Side-chain swaps in a nanobody against Protein U

The target is Protein U from Myxococcus xanthus.

Target sequence: ATATANLNVTANVGGACSIGSGAGGGTLNFGTYDPVVVNSALGVDLFGTGSLSVQCTLLSTAVITLGQGLYPAAGSTAAVPLRRMRNAASTDYLSYFLYMDVTRLIAWGNTSGTGLPFLGLGLPVPVQVYGTVPRGQNVPSGTYNDTVVATITF

Starting nanobody, numbered sequentially: QLQLVESGGGLVQAGGSLRLSCTASGSFYMMGWFRQGPGKEREFVAVINGAQGFTYYVDSVKGRFTISRDNAKNTLYLQMNSLKSEDTAVYYCAALVRKGEVKSYWGKGTRVTVSS

Folding the sequences together gives this model.
């Protein structure tokens, strides 16, 4: 004869996300801005692309937001950032934009309504940051930098 | 009201091909295919992030399945080639939208059976 009993085994899996730099530290390098010829008022915009690494629990939903940066222009808001890079040697600024789409039509903001929606796949996913430095900015030579905080809310 | 309607499932022999379709109107941040085999958990198959210009595949289908979208027809496709018995599952279409809040929407599924 045999006797049996059931053992109930349970666990809880909470929704979770992580966000980090891509393999190169999440750098967006625009390269060289030429205010005289190539990126002059009569020239073209300068484009760049950065990458983030995002992982969320399978099927969880989230929003990825980008901060206003270290040197926002007057009138900048979380919803409508006016981002600038700063010359390393001076108080000169170079305005730039960040977009969530490859066609650079949808600005990437720092609110739930202006961030990028994301669906968790259970594995790390690269997320692209599309950048534009508008033509026609008359700025001194030098290296221009900014830092933008990426936040994932879930 | 958003509706996702899958079609194209059926019975196919191993090594065969099927093309799944999912009709969904509107703008979506992510769309894709998930599947649930008999007695198994739902799993990721393939996803398009159109705004980002990326597609993602689970390793077991890379090189065999191709996801695509025809925006003019509001249709998401999954071309499934070199089908294997382990591909037998109910296939679900899903889409991620922002409608006030961020939400995912799911179809009712289309059954794919791969016989040996």
């Amino acid at each position: 004869a045999t006797a049996t009993a059931n053992l109930n085994v349970t666990a809880n899996v909470g929704g979770a996300c992580s966000i980090g730099s891509g393999a190169g530290g999440g750098t967006l390098n625009f390269g060289t801005y030429d205010p005289v010829v190539v990126n002059s008022a009569l020239g073209v915009d300068l484009f760049g692309t950065g990458s983030l690494s995002v992982q969320c629990t399978l099927l969880s939903t989230a929003v990825i937001t980008l901060g206003q940066g270290l040197y926002p222009a007057a009138g900048s808001t979380a919803a409508v950032p006016l981002r600038r890079m700063r010359n390393a040697a001076s108080t000169d600024y170079l305005s730039y934009f960040l977009y969530m789409d490859v066609t650079r039509l949808i600005a990437w903001g720092n609110t739930s309504g202006t961030g990028l929606p994301f669906l968790g796949l259970g594995l790390p996913v690269p997320v692209q940051v599309y950048g534009t430095v508008p033509r026609g900015q008359n700025v001194p030579s030098g290296t221009y930098n900014d830092t933008v905080v990426a936040t994932i809310t879930f | 009201q958003l509706q996702l309607v899958e079609s194209g499932g059926g019975l196919v022999q191993a090594g065969g091909s099927l093309r799944l379709s999912c009709t969904a109107s509107g703008s979506f941040y992510m769309m894709g295919w998930f599947r649930q085999g008999p007695g198994k958990e739902r799993e990721f198959v393939a996803v398009i992030n159109g705004a980002q210009g990326f597609t993602y595949y689970v390793d077991s289908v890379k090189g065999r399945f191709t996801i695509s979208r025809d925006n003019a027809k509001n249709t998401l496709y999954l071309q499934m080639n070199s089908l294997k018995s382990e591909d037998t599952a109910v296939y679900y279409c899903a889409a991620l939208v922002r409608k006030g809040e961020v939400k995912s929407y799911w179809g009712k599924g289309t059954r794919v059976t791969v016989s040996s």

All structures and binding outcomes here are computed predictions, not measurements.

1. Problem: Binder Met30, in the CDR1 loop, rests against target Phe118 and Leu119, while binder Thr55 has no stable contact. What does M30L+T55I do? Solution: Predicted binding is weaker, so the starting design stays. Leu30 only grazes target Leu119, and binder Gln52 and Val102 lose some packing. Leucine's shorter reach may matter in this setting, but its effect cannot be separated from that of Ile55, which makes no lasting contact.

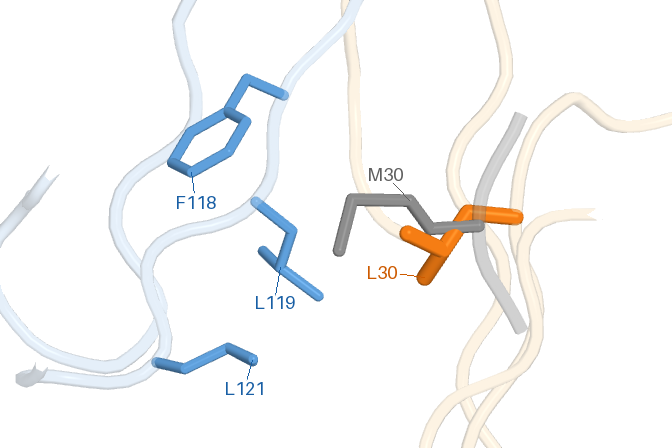
M30L beside target Phe118, Leu119 and Leu121, with the old side chain gray, the new one orange and target residues blue. Here and below, any dashes link polar atoms that lie close in one sampled model; the description keeps to bonds found in a majority of the models.

2. Problem: Binder Ala51, in CDR2, touches target Asp101 and shares a backbone hydrogen bond with target Val102. With binder Met30 back on target Phe118 and Leu119, how does M30L+A51V fare? Solution: The pair ranks worse and is dropped. Val51 meets target Met100 and Asp101 without the backbone bond, and Leu30 keeps only target Leu119. Either the missing bond or the lost aromatic contact could be responsible.

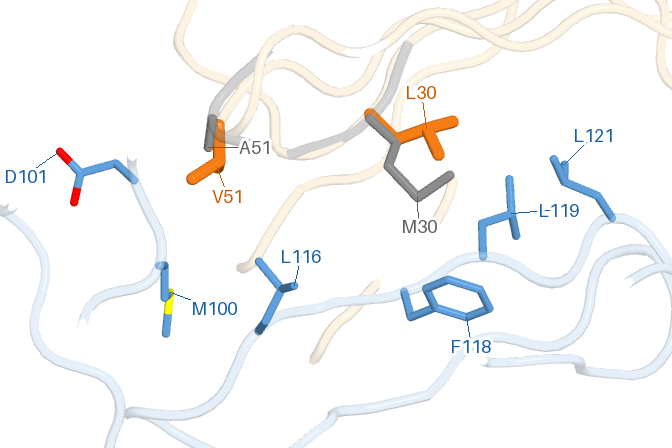
M30L+A51V with target Met100, Asp101, Phe118 and Leu119.

3. Problem: Binder Gln52 hydrogen-bonds to the backbone of target Met100 and Gln128. Binder Val102, in CDR3, sits against target Thr61, Val63 and Pro117. What follows from Q52Y+V102L? Solution: It is predicted to impair binding and is not kept. Tyr52 lies against target Met100, Asp101, Ile106 and Leu116, but the hydrogen bonds from binder positions 51 and 52 disappear. Leu102 loses target Val63. The new packing probably fails to repay these losses, though neither swap is tested alone.

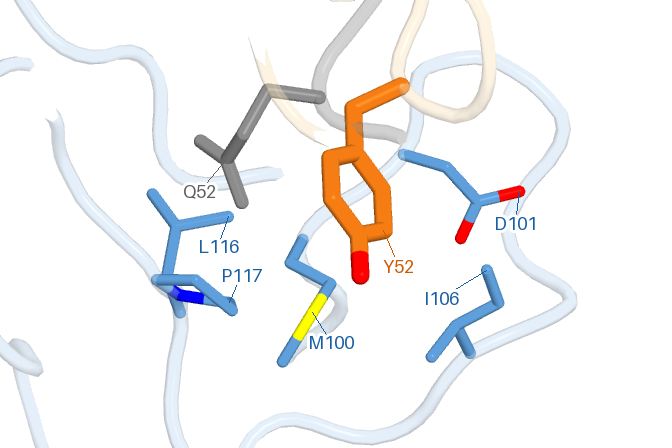
Q52Y, with the old binder laid onto the new pose, near target Met100, Asp101, Ile106 and Leu116.

4. Problem: Binder Ser104, in CDR3, only brushes target Thr61 and Leu119. What is the effect of S104L? Solution: It is expected to enhance affinity, and this becomes the best design so far. Leu104 settles against target Leu119, although binder Phe34 loses its contact there. A larger, nonpolar side chain likely covers this hydrophobic strand residue better than a small, polar serine can.

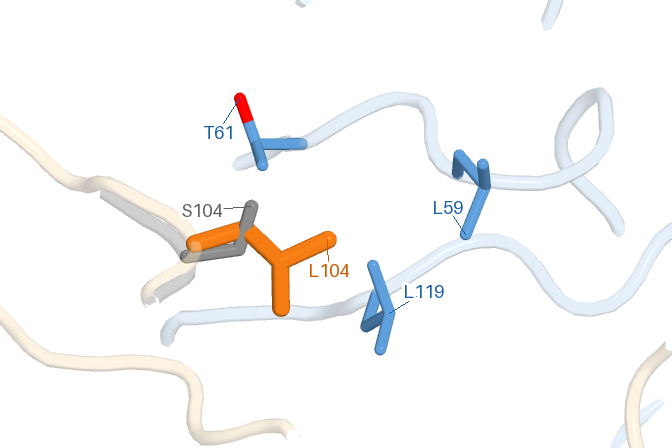
S104L with target Leu59, Thr61 and Leu119.

5. Problem: Binder Phe28 has no lasting contact, while binder Met30 lies on target Phe118 and Leu119. How does F28Y+M30W compare? Solution: Predicted binding is about the same, and the pair is set aside. Trp30 keeps both contacts and adds a hydrogen bond to the backbone of target Pro117, while Tyr28 stays out of the interface. The new bond may only repay the cost of taking its polar groups out of water.

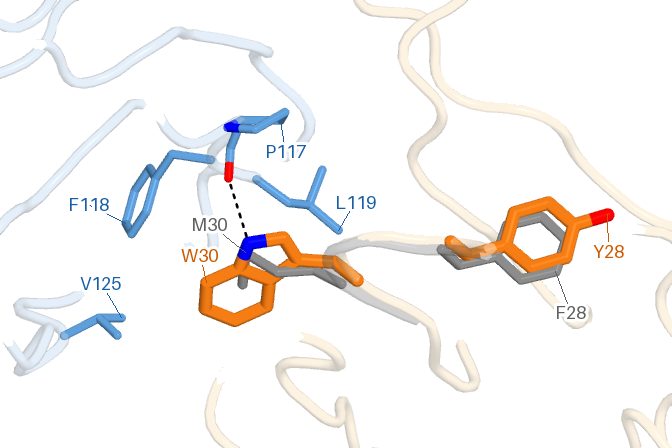
F28Y+M30W with target Pro117, Phe118 and Leu119.

6. Problem: What does M30W do alone, replacing the methionine that touches target Phe118 and Leu119? Solution: The predicted effect is neutral, so Met30 remains. The tryptophan again donates a hydrogen bond to the backbone of target Pro117, but binder Ala51 loses packing with target Asp101, as does binder Tyr56 with target Pro126. A local gain may be offset elsewhere.

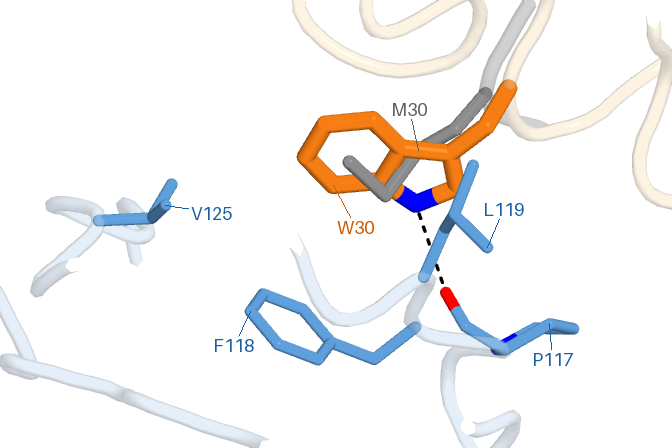
M30W with target Pro117, Phe118, Leu119 and Val125.

7. Problem: In the best design so far, binder Val102 contacts target Thr61 and Pro117. What happens with V102Q? Solution: Predicted binding is far weaker, and valine stays. Gln102 keeps target Pro117 and trades Thr61 for Val63. Binder Arg98 also loses its hydrogen bond to target Ser112 and its packing with Gly113. A long polar side chain probably fits this compact site poorly and disturbs the arginine's hold on the neighboring target loop.

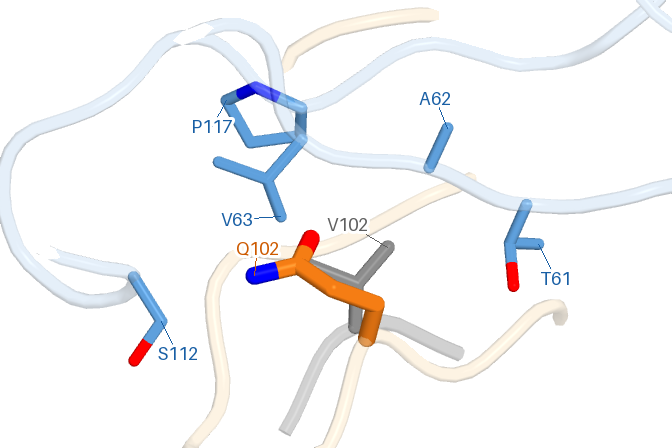
V102Q with target Thr61, Val63, Ser112 and Pro117.

8. Problem: Binder Phe54, in CDR2, leans on Gln128 in a target strand. What does F54Q change? Solution: The design ranks about the same, and the swap is not adopted. Gln54 only skims target Pro126, Val127 and Gln128, which suggests that the aromatic ring's packing contributes little.

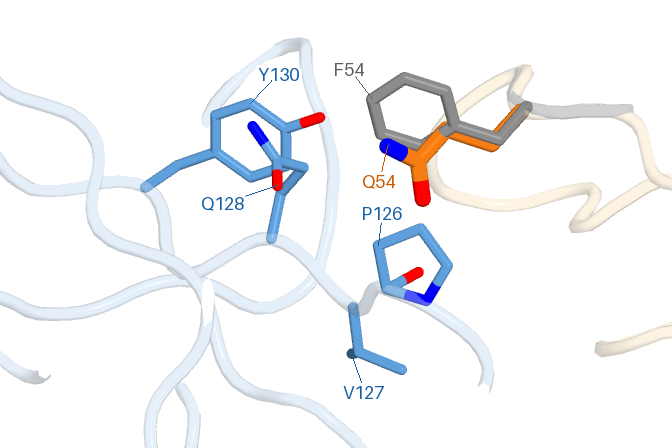
F54Q with target Pro126, Val127 and Gln128.

9. Problem: Binder Gly50, in CDR2, makes no stable contact, and binder Met30 still touches target Phe118 and Leu119. What comes of M30W+G50V? Solution: The predicted effect is slightly positive, and both swaps are carried forward. Trp30 keeps that packing and bonds to the backbone of target Pro117, while Val50 finds no steady partner. Since M30W alone is neutral, Val50 seems to tip the balance, perhaps by stiffening its loop. The contacts do not explain the gain.

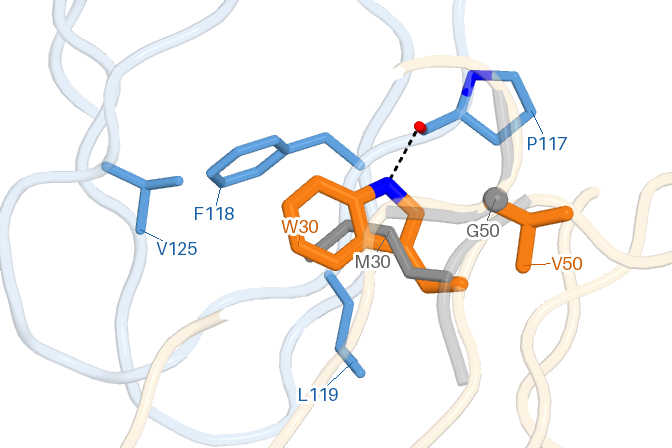
M30W+G50V with target Pro117, Phe118 and Leu119.

10. Problem: Binder Asn49 has no lasting contact, and binder Ala51 lies by the target loop holding Asp101. How does N49E+A51V turn out? Solution: It is predicted to improve binding and joins the best design so far. Val51 nestles against target Met100, Asp101 and Leu116, while Glu49 just brushes Leu116. Binder Trp30 and Phe44 also gain contact with target Leu121. Valine plausibly fills a partly hydrophobic space, but A51V is also in the worse-ranked pair of step 2, so any benefit may depend on the accompanying swaps.

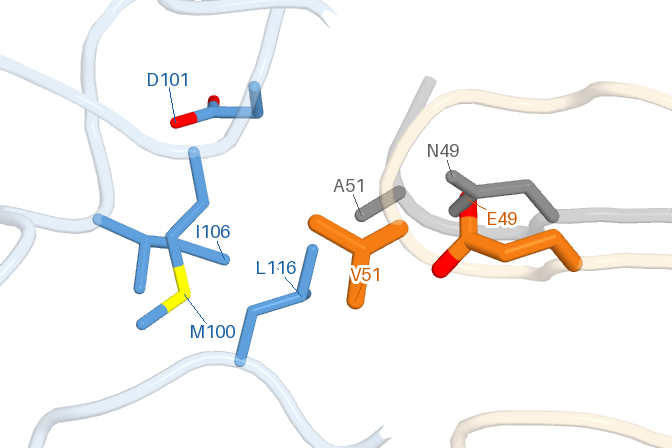
N49E+A51V with target Met100, Asp101, Ile106 and Leu116.

11. Problem: Binder Trp30 bonds to target Pro117 and covers Phe118, Leu119 and Leu121. Binder Val102 meets target Thr61, Val63 and Pro117. What does W30Y+V102T do? Solution: Expected affinity is essentially unchanged, and neither swap is kept. Tyr30 holds target Phe118 and Leu119 without the hydrogen bond, and Thr102 touches its site only lightly. Threonine is shaped much like valine, which may explain why it is tolerated where glutamine is not.

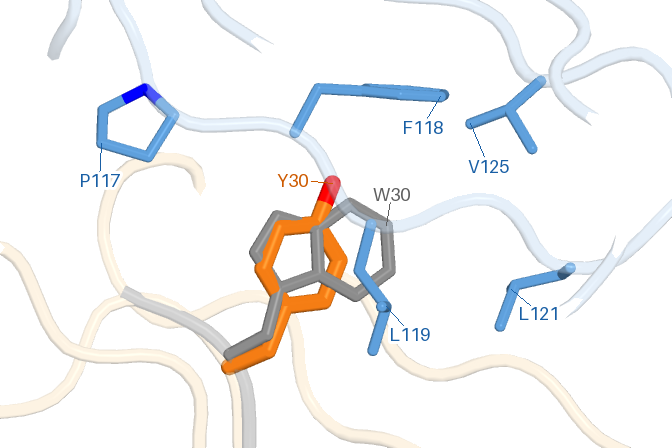
W30Y with target Pro117, Phe118, Leu119 and Leu121.

12. Problem: Binder Trp30 spans target Pro117, Phe118, Leu119 and Leu121, while binder Val50 has no steady partner. What about W30L+V50I? Solution: The pair ranks about level and is left behind. Leu30 retains only target Leu119, and Ile50 makes no stable contact. The lost contacts bring no evident penalty, so any cost of leucine in steps 1 and 2 appears to depend on the surrounding sequence.

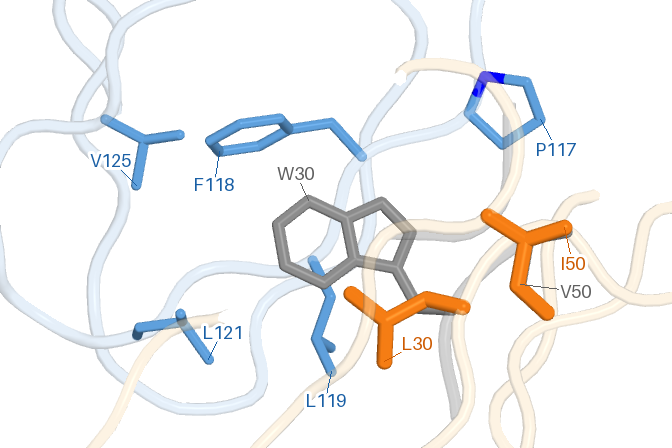
W30L+V50I with target Pro117, Phe118, Leu119 and Leu121.

13. Problem: Binder Phe28 and Met31 lie near Trp30 in the chain, and neither steadily touches the target. What results from F28Y+M31I? Solution: Predicted binding is slightly stronger, and both swaps are kept. Neither new residue engages the target, so the contacts offer no explanation. An indirect effect on the shape of CDR1 is possible.

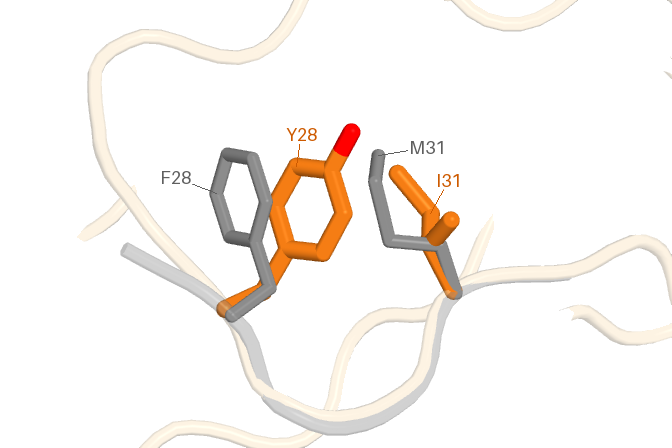
F28Y+M31I, with no target residue near enough to draw.

14. Problem: Binder Tyr29 rests on target Pro117, and binder Leu96, in CDR3, reaches target Thr61, Pro117 and Phe118. How does Y29I+L96V fare? Solution: It is expected to reduce affinity and is discarded. Ile29 still meets target Pro117, but Val96 touches only target Leu119, and binder Trp30, Val51 and Gln52 lose some packing. Valine is probably too short to bridge the target strands as leucine does, though losing the ring at position 29 may contribute.

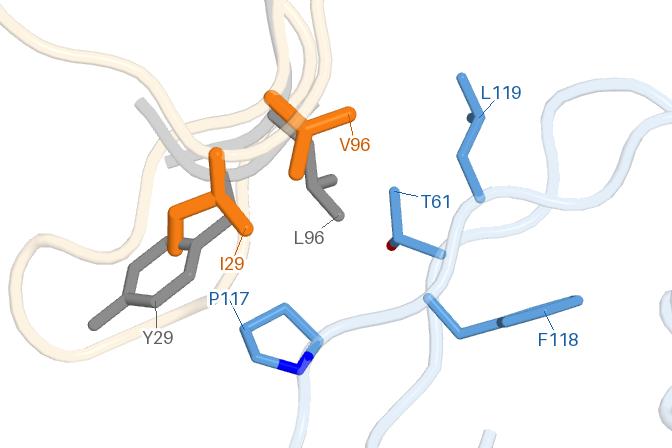
Y29I+L96V with target Thr61, Pro117, Phe118 and Leu119.

15. Problem: Binder Tyr29 touches target Pro117. Binder Gln52 bonds to the backbone of target Met100 and Gln128 and lies against Gln128 and Tyr130. What is the effect of Y29F+Q52N? Solution: Predicted binding hardly moves, so the best design so far stands. Phe29 keeps target Pro117, while Asn52 bonds to the backbone of target Met100 and Val102 and still touches Tyr130. Retaining a ring and an amide likely preserves the role of each position.

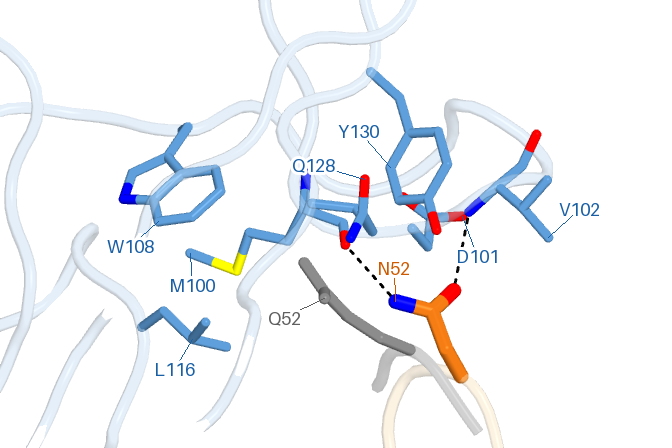
Q52N with target Met100, Val102, Gln128 and Tyr130.

The best design overall comes from step 13 and carries F28Y+M30W+M31I+N49E+G50V+A51V+S104L. It ranks far better than the start, and its interface is predicted with confidence.

Final sequence: QLQLVESGGGLVQAGGSLRLSCTASGSYYWIGWFRQGPGKEREFVAVIEVVQGFTYYVDSVKGRFTISRDNAKNTLYLQMNSLKSEDTAVYYCAALVRKGEVKLYWGKGTRVTVSS

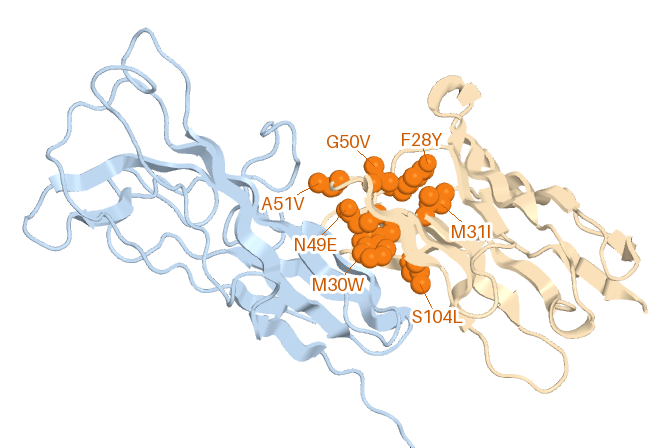
The whole final complex, with the target pale blue, the binder pale orange and side chains that differ from the start as orange spheres.

The predictions favor a binder that covers the target's strands around Leu59, Thr61 and Pro117 to Leu119 with nonpolar side chains. That means leucine at binder position 104, the only swap to improve predicted binding alone, a compact residue such as valine at 102, and probably leucine's reach at 96 and a ring at 29. Tryptophan at 30 makes broad contact but brings no predicted gain by itself. Binder Phe34 and Trp106 cover target Leu59, and binder Phe44, Val47 and Tyr56 surround target Leu121, though none of these is varied.

Around this patch, the predictions favor hydrogen bonds to the target's backbone, from an amide at binder position 52 and from binder Arg98 to target Ser112, Gly113 and Gly115. Valine at binder position 51, in the company of Glu49 and Val50, adds packing near target Met100 and Leu116. Binder position 54 accepts either phenylalanine or glutamine.

The clearest thing to avoid is a long polar residue like glutamine at binder position 102. Tyrosine at 52 and valine at 96 also look unfavorable for predicted binding, as does leucine at 30 in some settings, but that evidence comes only from paired swaps.